# Mutating a minibinder against 4-hydroxybenzoyl-CoA thioesterase

Target, a 4-hydroxybenzoyl-CoA thioesterase from Gammaproteobacteria: MSTDKDRAVYVRTLPDSARLLHRGCYTMRWGDMDAFGHLNNAKYFTYFEQARVDWLLSIGTTHDLVLANISCTFICPLKFPATIAVELYGDTPGNSSMDSYYQLWNVDADNQLCAMGHGTIVWYDHHKACVIPVPSVVRHCLEA

Starting minibinder, 72 residues: SSEESSSVRMREEGNNLEVEFHYRMDLDDPEAMEKMDKAAEKAREEAEKLAKEKGLSVTFHISMTFLPPFSN

This is the structural model for those sequences.
């Protein structure tokens, strides 16, 4: 019996409106594995973060932001050695926020999709402790 | 420690057990990520045991919300 209507809310798929912001390729580190020889669950978020940092560097803006939330759906485990590709997408900008979506691929396994992520980015001035507008350079990334 | 930092929701969907592990991350706790990681591993192991007993596959999902750098 199909239970499509009961599909859990936590499964986040990439919306059609999302724009590719960055694709990073990273060599999986030996130390990222858990005791069972697979990429540790927490380390997926580290690779998402690296893709965010690399994107922000590539467009020349500061890391004046916080995450309201971050999530990951695990599809297939990864084993060392692996080349990991992370694709970062942006969508739905508000005045100070943007949805970010992540796809994590095992390049060496025929580009197998291994994880999908989502997080809400909020632009934030850490010195003034206040929310700030999405930078114009970021808005331009979303205006194809 | 009266409030739980984590919660787990499970739902059977077809031949699959869909599992959401949610964690309220305290950014002021330097051990928060390690605590989340250990709790998530435990939740995943329990979910996989249940799924094997029922002949189901598992989809595991971790979500985190962050406390409290600009909310009370």
């Amino acid at each position: 019996m199909s239970t499509d209507k009961d599909r859990a809310v936590y499964v986040r798929t990439l919306p059609d409106s999302a724009r590719l912001l960055h694709r990073g390729c990273y060599t999986m580190r030996w130390g990222d594995m858990d005791a069972f020889g697979h990429l540790n669950n927490a380390k997926y978020f580290t690779y998402f973060e690296q893709a965010r940092v690399d994107w922000l560097l590539s467009i020349g803006t500061t890391h004046d932001l916080v995450l309201a939330n971050i999530s990951c759906t695990f599809i297939c485990p990864l084993k060392f050695p692996a080349t990991i590709a992370v694709e970062l997408y942006g969508d739905t900008p508000g005045n100070s926020s943007m949805d970010s979506y992540y796809q994590l691929w095992n390049v060496d396994a025929d580009n197998q999709l291994c994880a999908m992520g989502h997080g809400t980015i909020v632009w934030y001035d850490h010195h003034k402790a206040c929310v700030i507008p999405v930078p114009s350079v970021v808005r331009h990334c979303l205006e194809a | 420690s009266s409030e739980e930092s984590s919660s787990v929701r499970m739902r059977e969907e077809g031949n699959n057990l869909e599992v959401e592990f949610h964690y309220r991350m305290d950014l002021d706790d330097p051990e928060a990520m390690e605590k989340m990681d250990k709790a998530a591993e435990k939740a995943r192991e329990e979910a996989e045991k249940l799924a094997k007993e029922k002949g189901l596959s598992v989809t595991f999902h971790i979500s985190m919300t962050f406390l409290p750098p600009f909310s009370n």

The site combines a strand surface spanning target Val66 to Phe74 with a helix carrying target Asn41, Ala42 and Phe45. The binder's third strand pairs with the target's backbone through Phe60, Ile62 and Met64, while the binder's helix lies against the target's helix.

All structures and binding effects here are computed, and would need testing at the bench. Each variant is compared with the parent sequence, the best design up to that point. Residues belong to the binder unless marked as the target's.

## Glu20→Leu, Thr59→Ile, Met64→Ile, Pro68→His

Are these mutations harmful or helpful?

Result: Helpful, by prediction, and this becomes the parent sequence. Glu20, on the second strand, had no stable contact, whereas Leu20 rests against target Tyr10, plausibly because leucine suits an aromatic surface. Arg11 also gains contacts with target Arg7 and Tyr10. Ile64 preserves methionine's packing on target Phe45 and Ile70, Ile59 remains peripheral, and loop residue His68 makes no lasting contact.

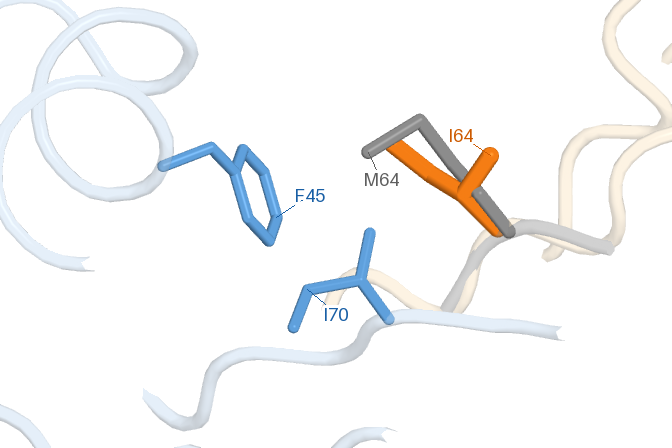
Met64→Ile beside target Phe45 and Ile70, with the old side chain gray, the new one orange and target residues blue. Here and below, any dashes link polar atoms that lie close in one sampled model; the discussion ignores those that don't recur across predictions.

## Arg11→Phe, Asp37→Tyr, Ile59→Trp, Ile62→Thr

Does this set disrupt association with the target?

Result: Yes, predicted association is severely disrupted, and no reliable complex emerges. Ile62 had nestled against target Asn41, Phe45 and Phe74, a largely hydrophobic spot that may not suit polar threonine. Tyrosine also replaces Asp37, which hydrogen-bonded to target Asn40, so blame cannot be assigned.

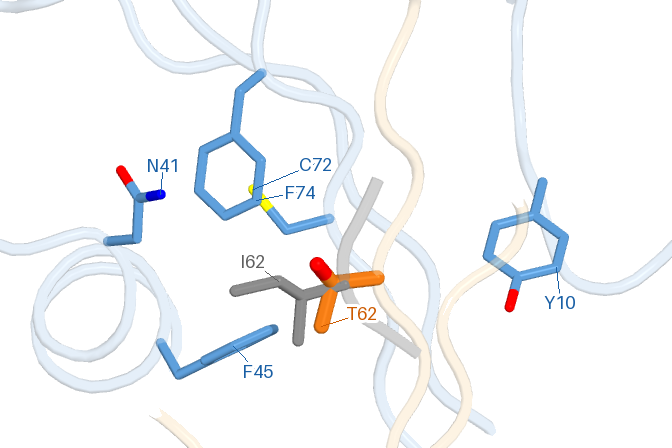
Ile62→Thr with target Asn41, Phe45, Cys72 and Phe74.

## Met33→Ala, His61→Tyr, Ser63→Thr

Can I order this variant without worrying about losing binding?

Result: No, binding likely drops sharply. The binder cannot be placed with confidence, so only the old contacts offer clues. Helix residue Met33 touched target Ala42, which alanine may be too short to reach. His61 lay against target Tyr10 and hydrogen-bonded to target Thr73, while Ser63 only brushed the target.

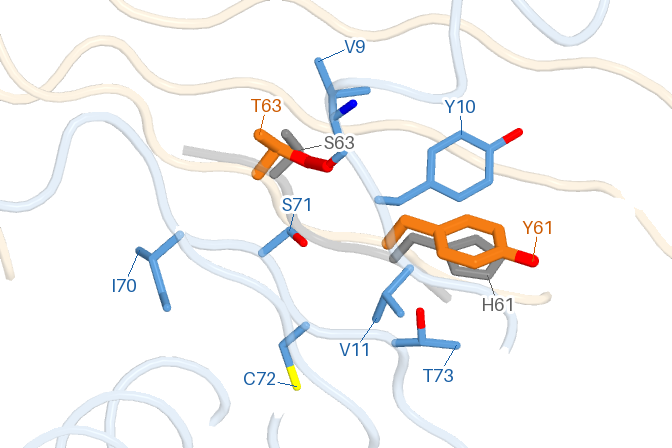
His61→Tyr and Ser63→Thr near target Tyr10, Ser71 and Thr73.

## Asp37→Phe, Arg44→Asn, Ile59→Trp, His61→Asp

Do these mutations compromise binding relative to the parent sequence?

Result: Yes, heavily in the prediction, which yields no trustworthy arrangement. Asp37, Arg44 and His61 hydrogen-bonded to target Asn40, Asn41 and Thr73, respectively. Phenylalanine's side chain cannot form such a bond, and the shorter replacements may not reach.

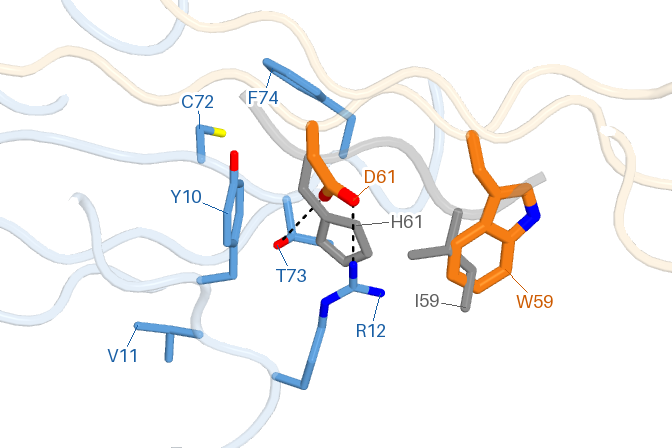
His61→Asp and Ile59→Trp near target Tyr10, Thr73 and Phe74.

## Ser71→Leu

Is Ser71→Leu likely to strengthen binding?

Result: Yes, likely, and it joins the parent sequence. Serine in the terminal loop made no persistent contact, but leucine settles onto target Ala68 and Val122, and nearby His68 now meets target Val66. This lone mutation earns the credit, probably by covering a small hydrophobic patch.

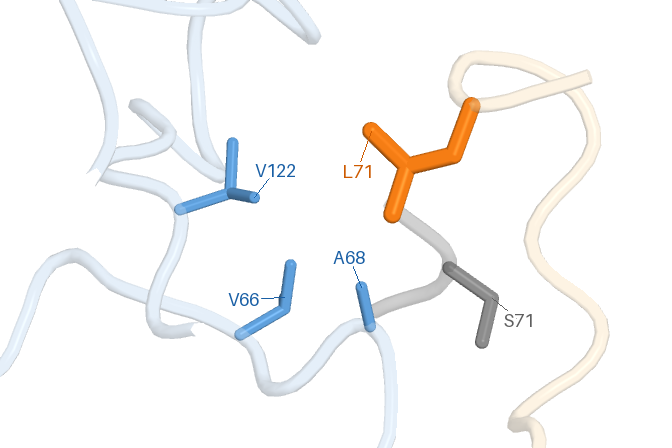
Ser71→Leu with target Val66, Ala68 and Val122, the old binder overlaid on the new pose.

## Arg9→Tyr, Met10→Ile, His68→Glu

Would you keep this variant or drop it?

Result: Drop it; predicted binding suffers. Positions 9 and 10, on the first strand, were only grazing the target. Glu68 loses histidine's packing on target Val66 and its hydrogen bond to the backbone of target Leu67, and Leu71 leaves its patch. A negative charge may sit poorly on this nonpolar surface.

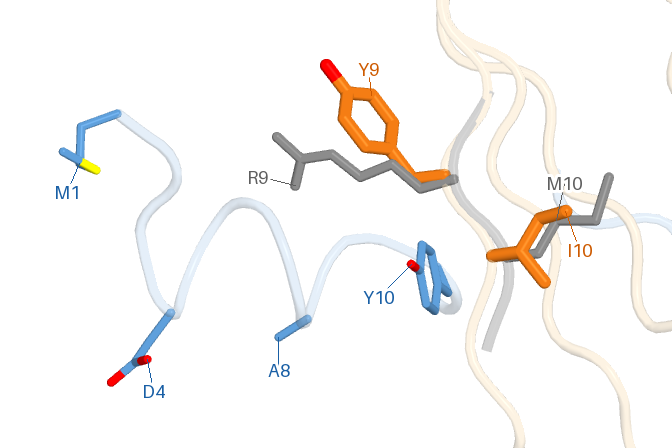
Arg9→Tyr and Met10→Ile near target Ala8 and Tyr10.

## Arg11→Lys, Glu41→Leu, Arg44→Ala, His61→Pro

Do these changes help or harm?

Result: They appear very harmful in the model, and the binder shifts position. Pro61 touches target Tyr10 and Thr73 but makes none of histidine's hydrogen bonds, and proline, lacking a backbone NH, tends to distort strands. The other three new residues make no stable contact, and Asp37 loses target Asn40 and Ala42.

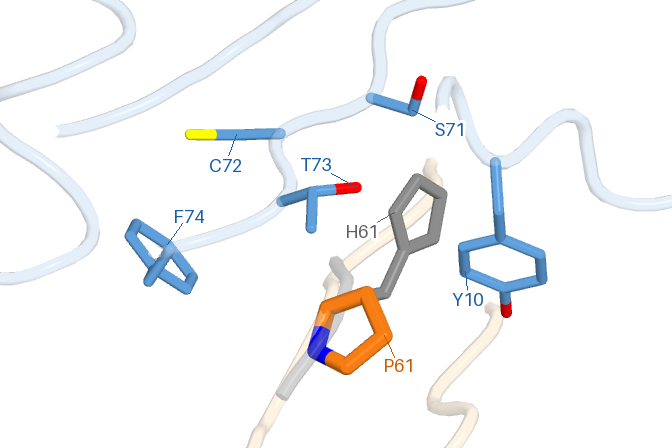
His61→Pro with target Tyr10, Cys72 and Thr73.

## Arg11→Gln

Does Arg11→Gln disrupt association?

Result: No, predicted association is essentially unaffected, and the parent sequence stays. Arginine lay against target Arg7 and Tyr10, while glutamine only skims the tyrosine. Relief from two neighboring positive charges may offset the lost packing, or neither may matter much.

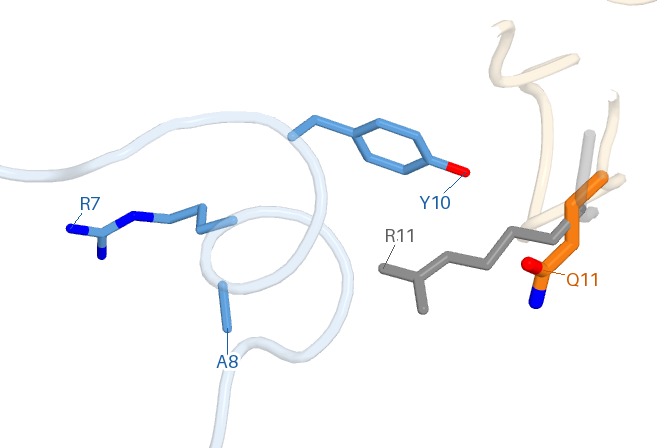
Arg11→Gln with target Arg7, Ala8 and Tyr10.

## Asp37→Glu, Ile62→Val, His68→Met

Can I order this trio and expect binding to hold?

Result: No, it likely falls a long way. Glu37 keeps the charge but loses the hydrogen bond to target Asn40. Val62 retains target Phe45 and Phe74 but no longer reaches target Asn41. Met68 touches target Val66 without bonding to the backbone of target Leu67. Modest changes in geometry may add up.

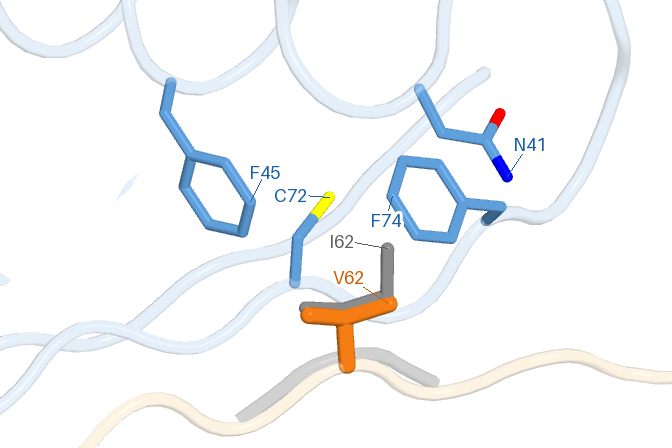
Ile62→Val with target Asn41, Phe45, Cys72 and Phe74.

## Asp37→Gly, His61→Tyr, Ile64→Met, His68→Tyr

Does this combination compromise binding?

Result: Yes, the predicted loss is large. Gly37 gives up the bond to target Asn40 and may loosen the helix. Tyr61 trades histidine's hydrogen bonds for one to target Arg12, and Tyr68 loses the bond to target Leu67. Met64 keeps isoleucine's contacts, making it a less likely culprit.

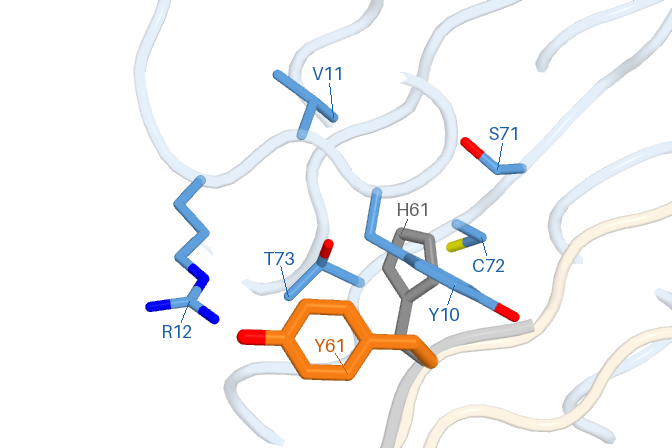
His61→Tyr with target Tyr10, Arg12 and Thr73.

## Glu18→Val, Leu27→Ala, Phe60→Leu

Are these mutations likely to strengthen binding?

Result: Yes, probably, and all three enter the parent sequence. Val18 and Leu60 retain their predecessors' contacts with target Tyr10 and Phe74, respectively, and loop residue Ala27 is off the interface. Nearby, Glu13 gains packing and a hydrogen bond with target Tyr10, while His61 gains target Val9 but loses two bonds to the target's backbone. A better fit around the tyrosine is plausible, though no single cause is isolated.

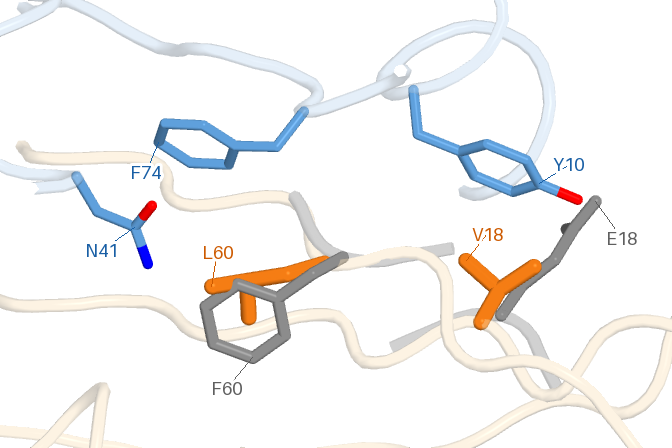
Phe60→Leu and Glu18→Val with target Tyr10, Asn41 and Phe74.

## Asp37→Arg, Arg44→His, His68→Glu

Is this variant one to keep or drop?

Result: Drop it; modelled binding weakens. Arg37 touches target Asn40 and Ala42 without aspartate's hydrogen bond, and His44 loses arginine's faint contacts. Glu68 again disengages, while Phe70 loses target Tyr124 and Leu71 loses target Val122. That repetition suggests glutamate unsettles the loop.

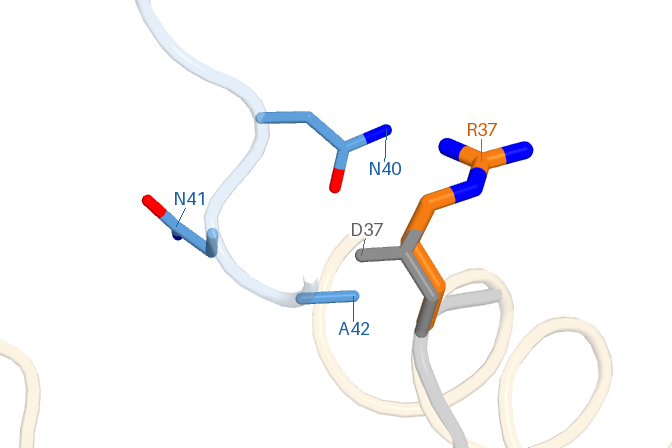
Asp37→Arg with target Asn40, Asn41 and Ala42.

## Glu41→Ala, Ile62→Gln, Ile64→Leu, Phe70→Val

Is this set harmful or helpful?

Result: Very harmful, according to the prediction. Gln62 and Leu64 keep their backbone pairing, but both lose target Phe45. The smaller Val70 retains target Tyr124 and loses target Val66, while position 41 had little contact to lose. The bonds from Glu13 and Asp37 also vanish. Strand pairing seems insufficient without well-fitted hydrophobic side chains.

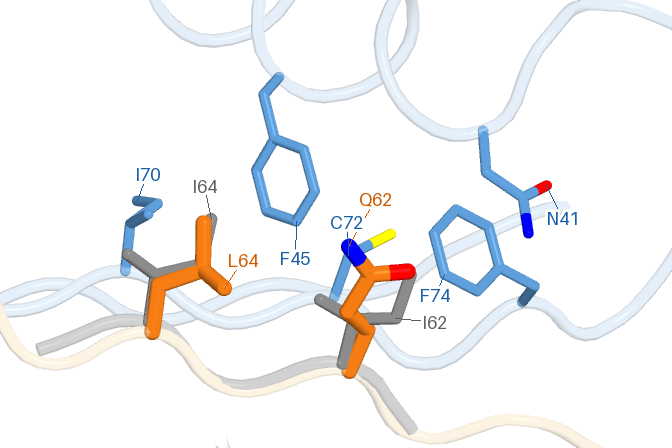
Ile62→Gln and Ile64→Leu with target Phe45, Ile70 and Phe74.

## Arg11→Gln, on the current parent sequence

Does Arg11→Gln disrupt association in this background?

Result: No, computed association hardly changes, and the parent sequence is retained. Arginine here touched target Thr3. Glutamine brushes target Asp6, Arg7 and Tyr10, and Glu13 gains packing on target Arg7. Two neutral outcomes suggest arginine is dispensable here.

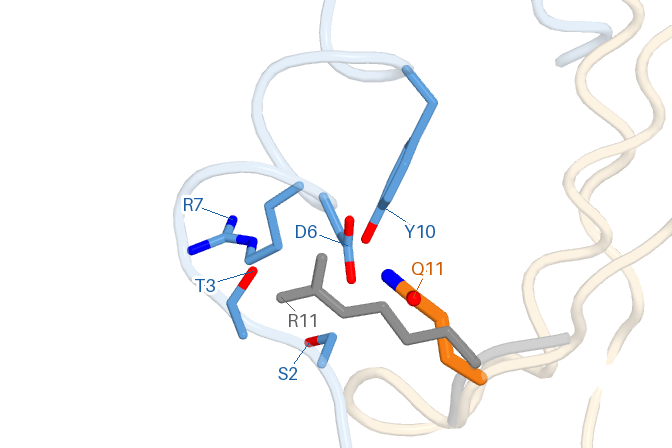
Arg11→Gln with target Thr3, Asp6, Arg7 and Tyr10.

## Arg9→Glu, Glu45→Ala, Glu53→Lys

Could I order these without sacrificing binding?

Result: Yes, binding should hold steady, though the parent sequence stays. Glu9 loses arginine's salt bridge to target Asp6, and His61 loses target Val9. Helix positions 45 and 53 make no lasting contact either way. The salt bridge may be worth little, as is common for exposed charge pairs.

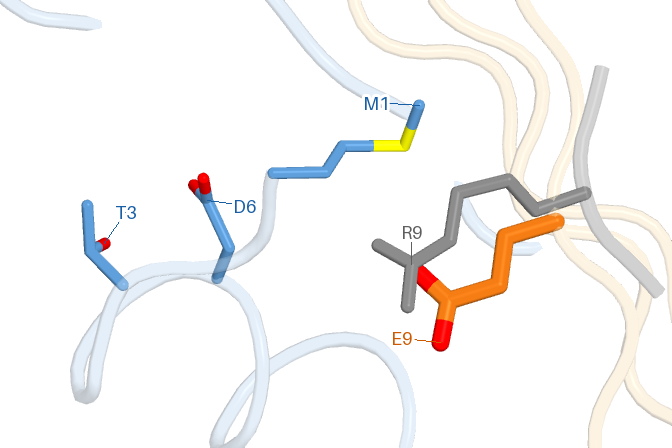
Arg9→Glu with target Met1, Thr3 and Asp6.

## Val8→Thr, His22→Arg, Asp26→Pro

Does this variant compromise binding?

Result: No, it roughly matches the parent sequence in prediction, without replacing it. None of these strand and loop positions engages the target before or after, which probably explains the tolerance.

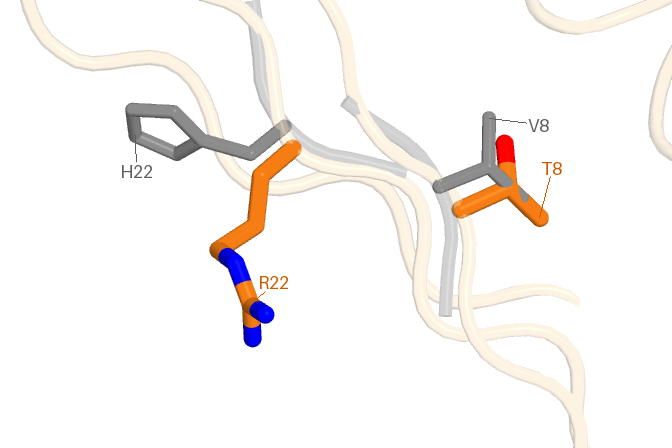
His22→Arg and Val8→Thr, with no target residue close enough to draw.

## Arg9→Asn, Met33→Lys, His61→Ser, His68→Tyr

Is this group likely to strengthen binding?

Result: No, it probably weakens it. Lys33 loses methionine's contacts with target Ala42 and Phe45, and Asp37 also detaches, suggesting that a charge here disturbs the helix interface. Ser61 still bonds to target Thr73 but loses packing on target Val9 and Tyr10. Asn9 forfeits the salt bridge, while Tyr68 preserves histidine's contacts this time.

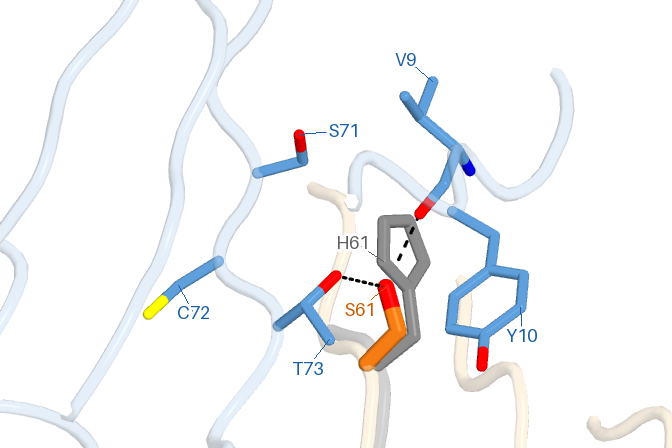
His61→Ser with target Val9, Tyr10 and Thr73.

## Val18→Asp, Glu41→Asp, Leu71→Thr

Would you keep these mutations or drop them?

Result: Drop them; binding is expected to suffer. Asp18 loses target Tyr10, as does Glu13, and Arg9's salt bridge disappears. Thr71 leaves target Ala68 and Val122, consistent with that patch favoring a larger nonpolar residue. Position 41 stays marginal.

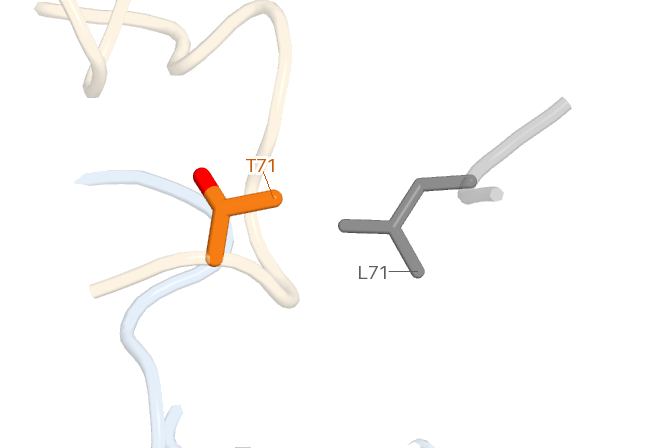
Leu71→Thr, the old binder overlaid on the new pose, with no target residue close enough to draw.

## What the target wants from a binder

The best design overall: SSEESSSVRMREEGNNLVVLFHYRMDADDPEAMEKMDKAAEKAREEAEKLAKEKGLSVILHISITFLHPFLN

It carries Glu18→Val, Glu20→Leu, Leu27→Ala, Thr59→Ile, Phe60→Leu, Met64→Ile, Pro68→His and Ser71→Leu. Its interface is confidently modelled, and its predicted binding is far better than at the start.

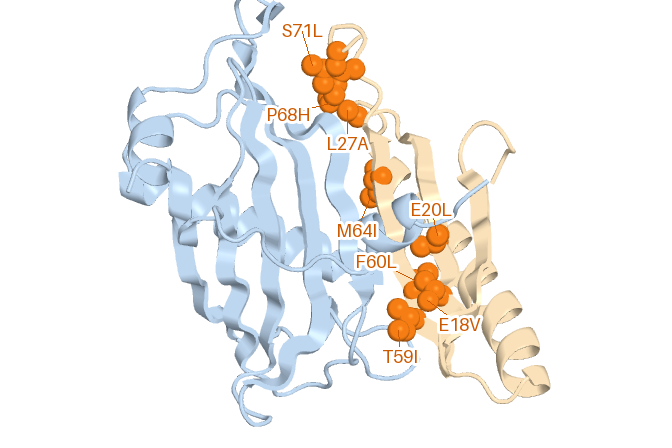
The final complex, target pale blue and binder pale orange, with side chains that differ from the start as orange spheres.

The predictions favor a paired strand with hydrophobic side chains at 60, 62, 64 and 66, covering target Phe74, Phe45 and Ile70. In the following loop, they favor His68 and Phe70 around target Val66, and Leu71 on target Ala68 and Val122, the only gain traced to one mutation.

Around target Tyr10, the preferred set is nonpolar Val18 and Leu20 with hydrogen-bonding Glu13 and His61. On the helix, it is Met33 against target Ala42 and Phe45, with Asp37 bonding to target Asn40. Arg9 and Arg11 look more negotiable.

The predictions argue against polar residues at 62 or 71, glutamate at 68, and replacing Met33, Asp37 or His61. Those warnings come mostly from combined mutations, so each remains an inference.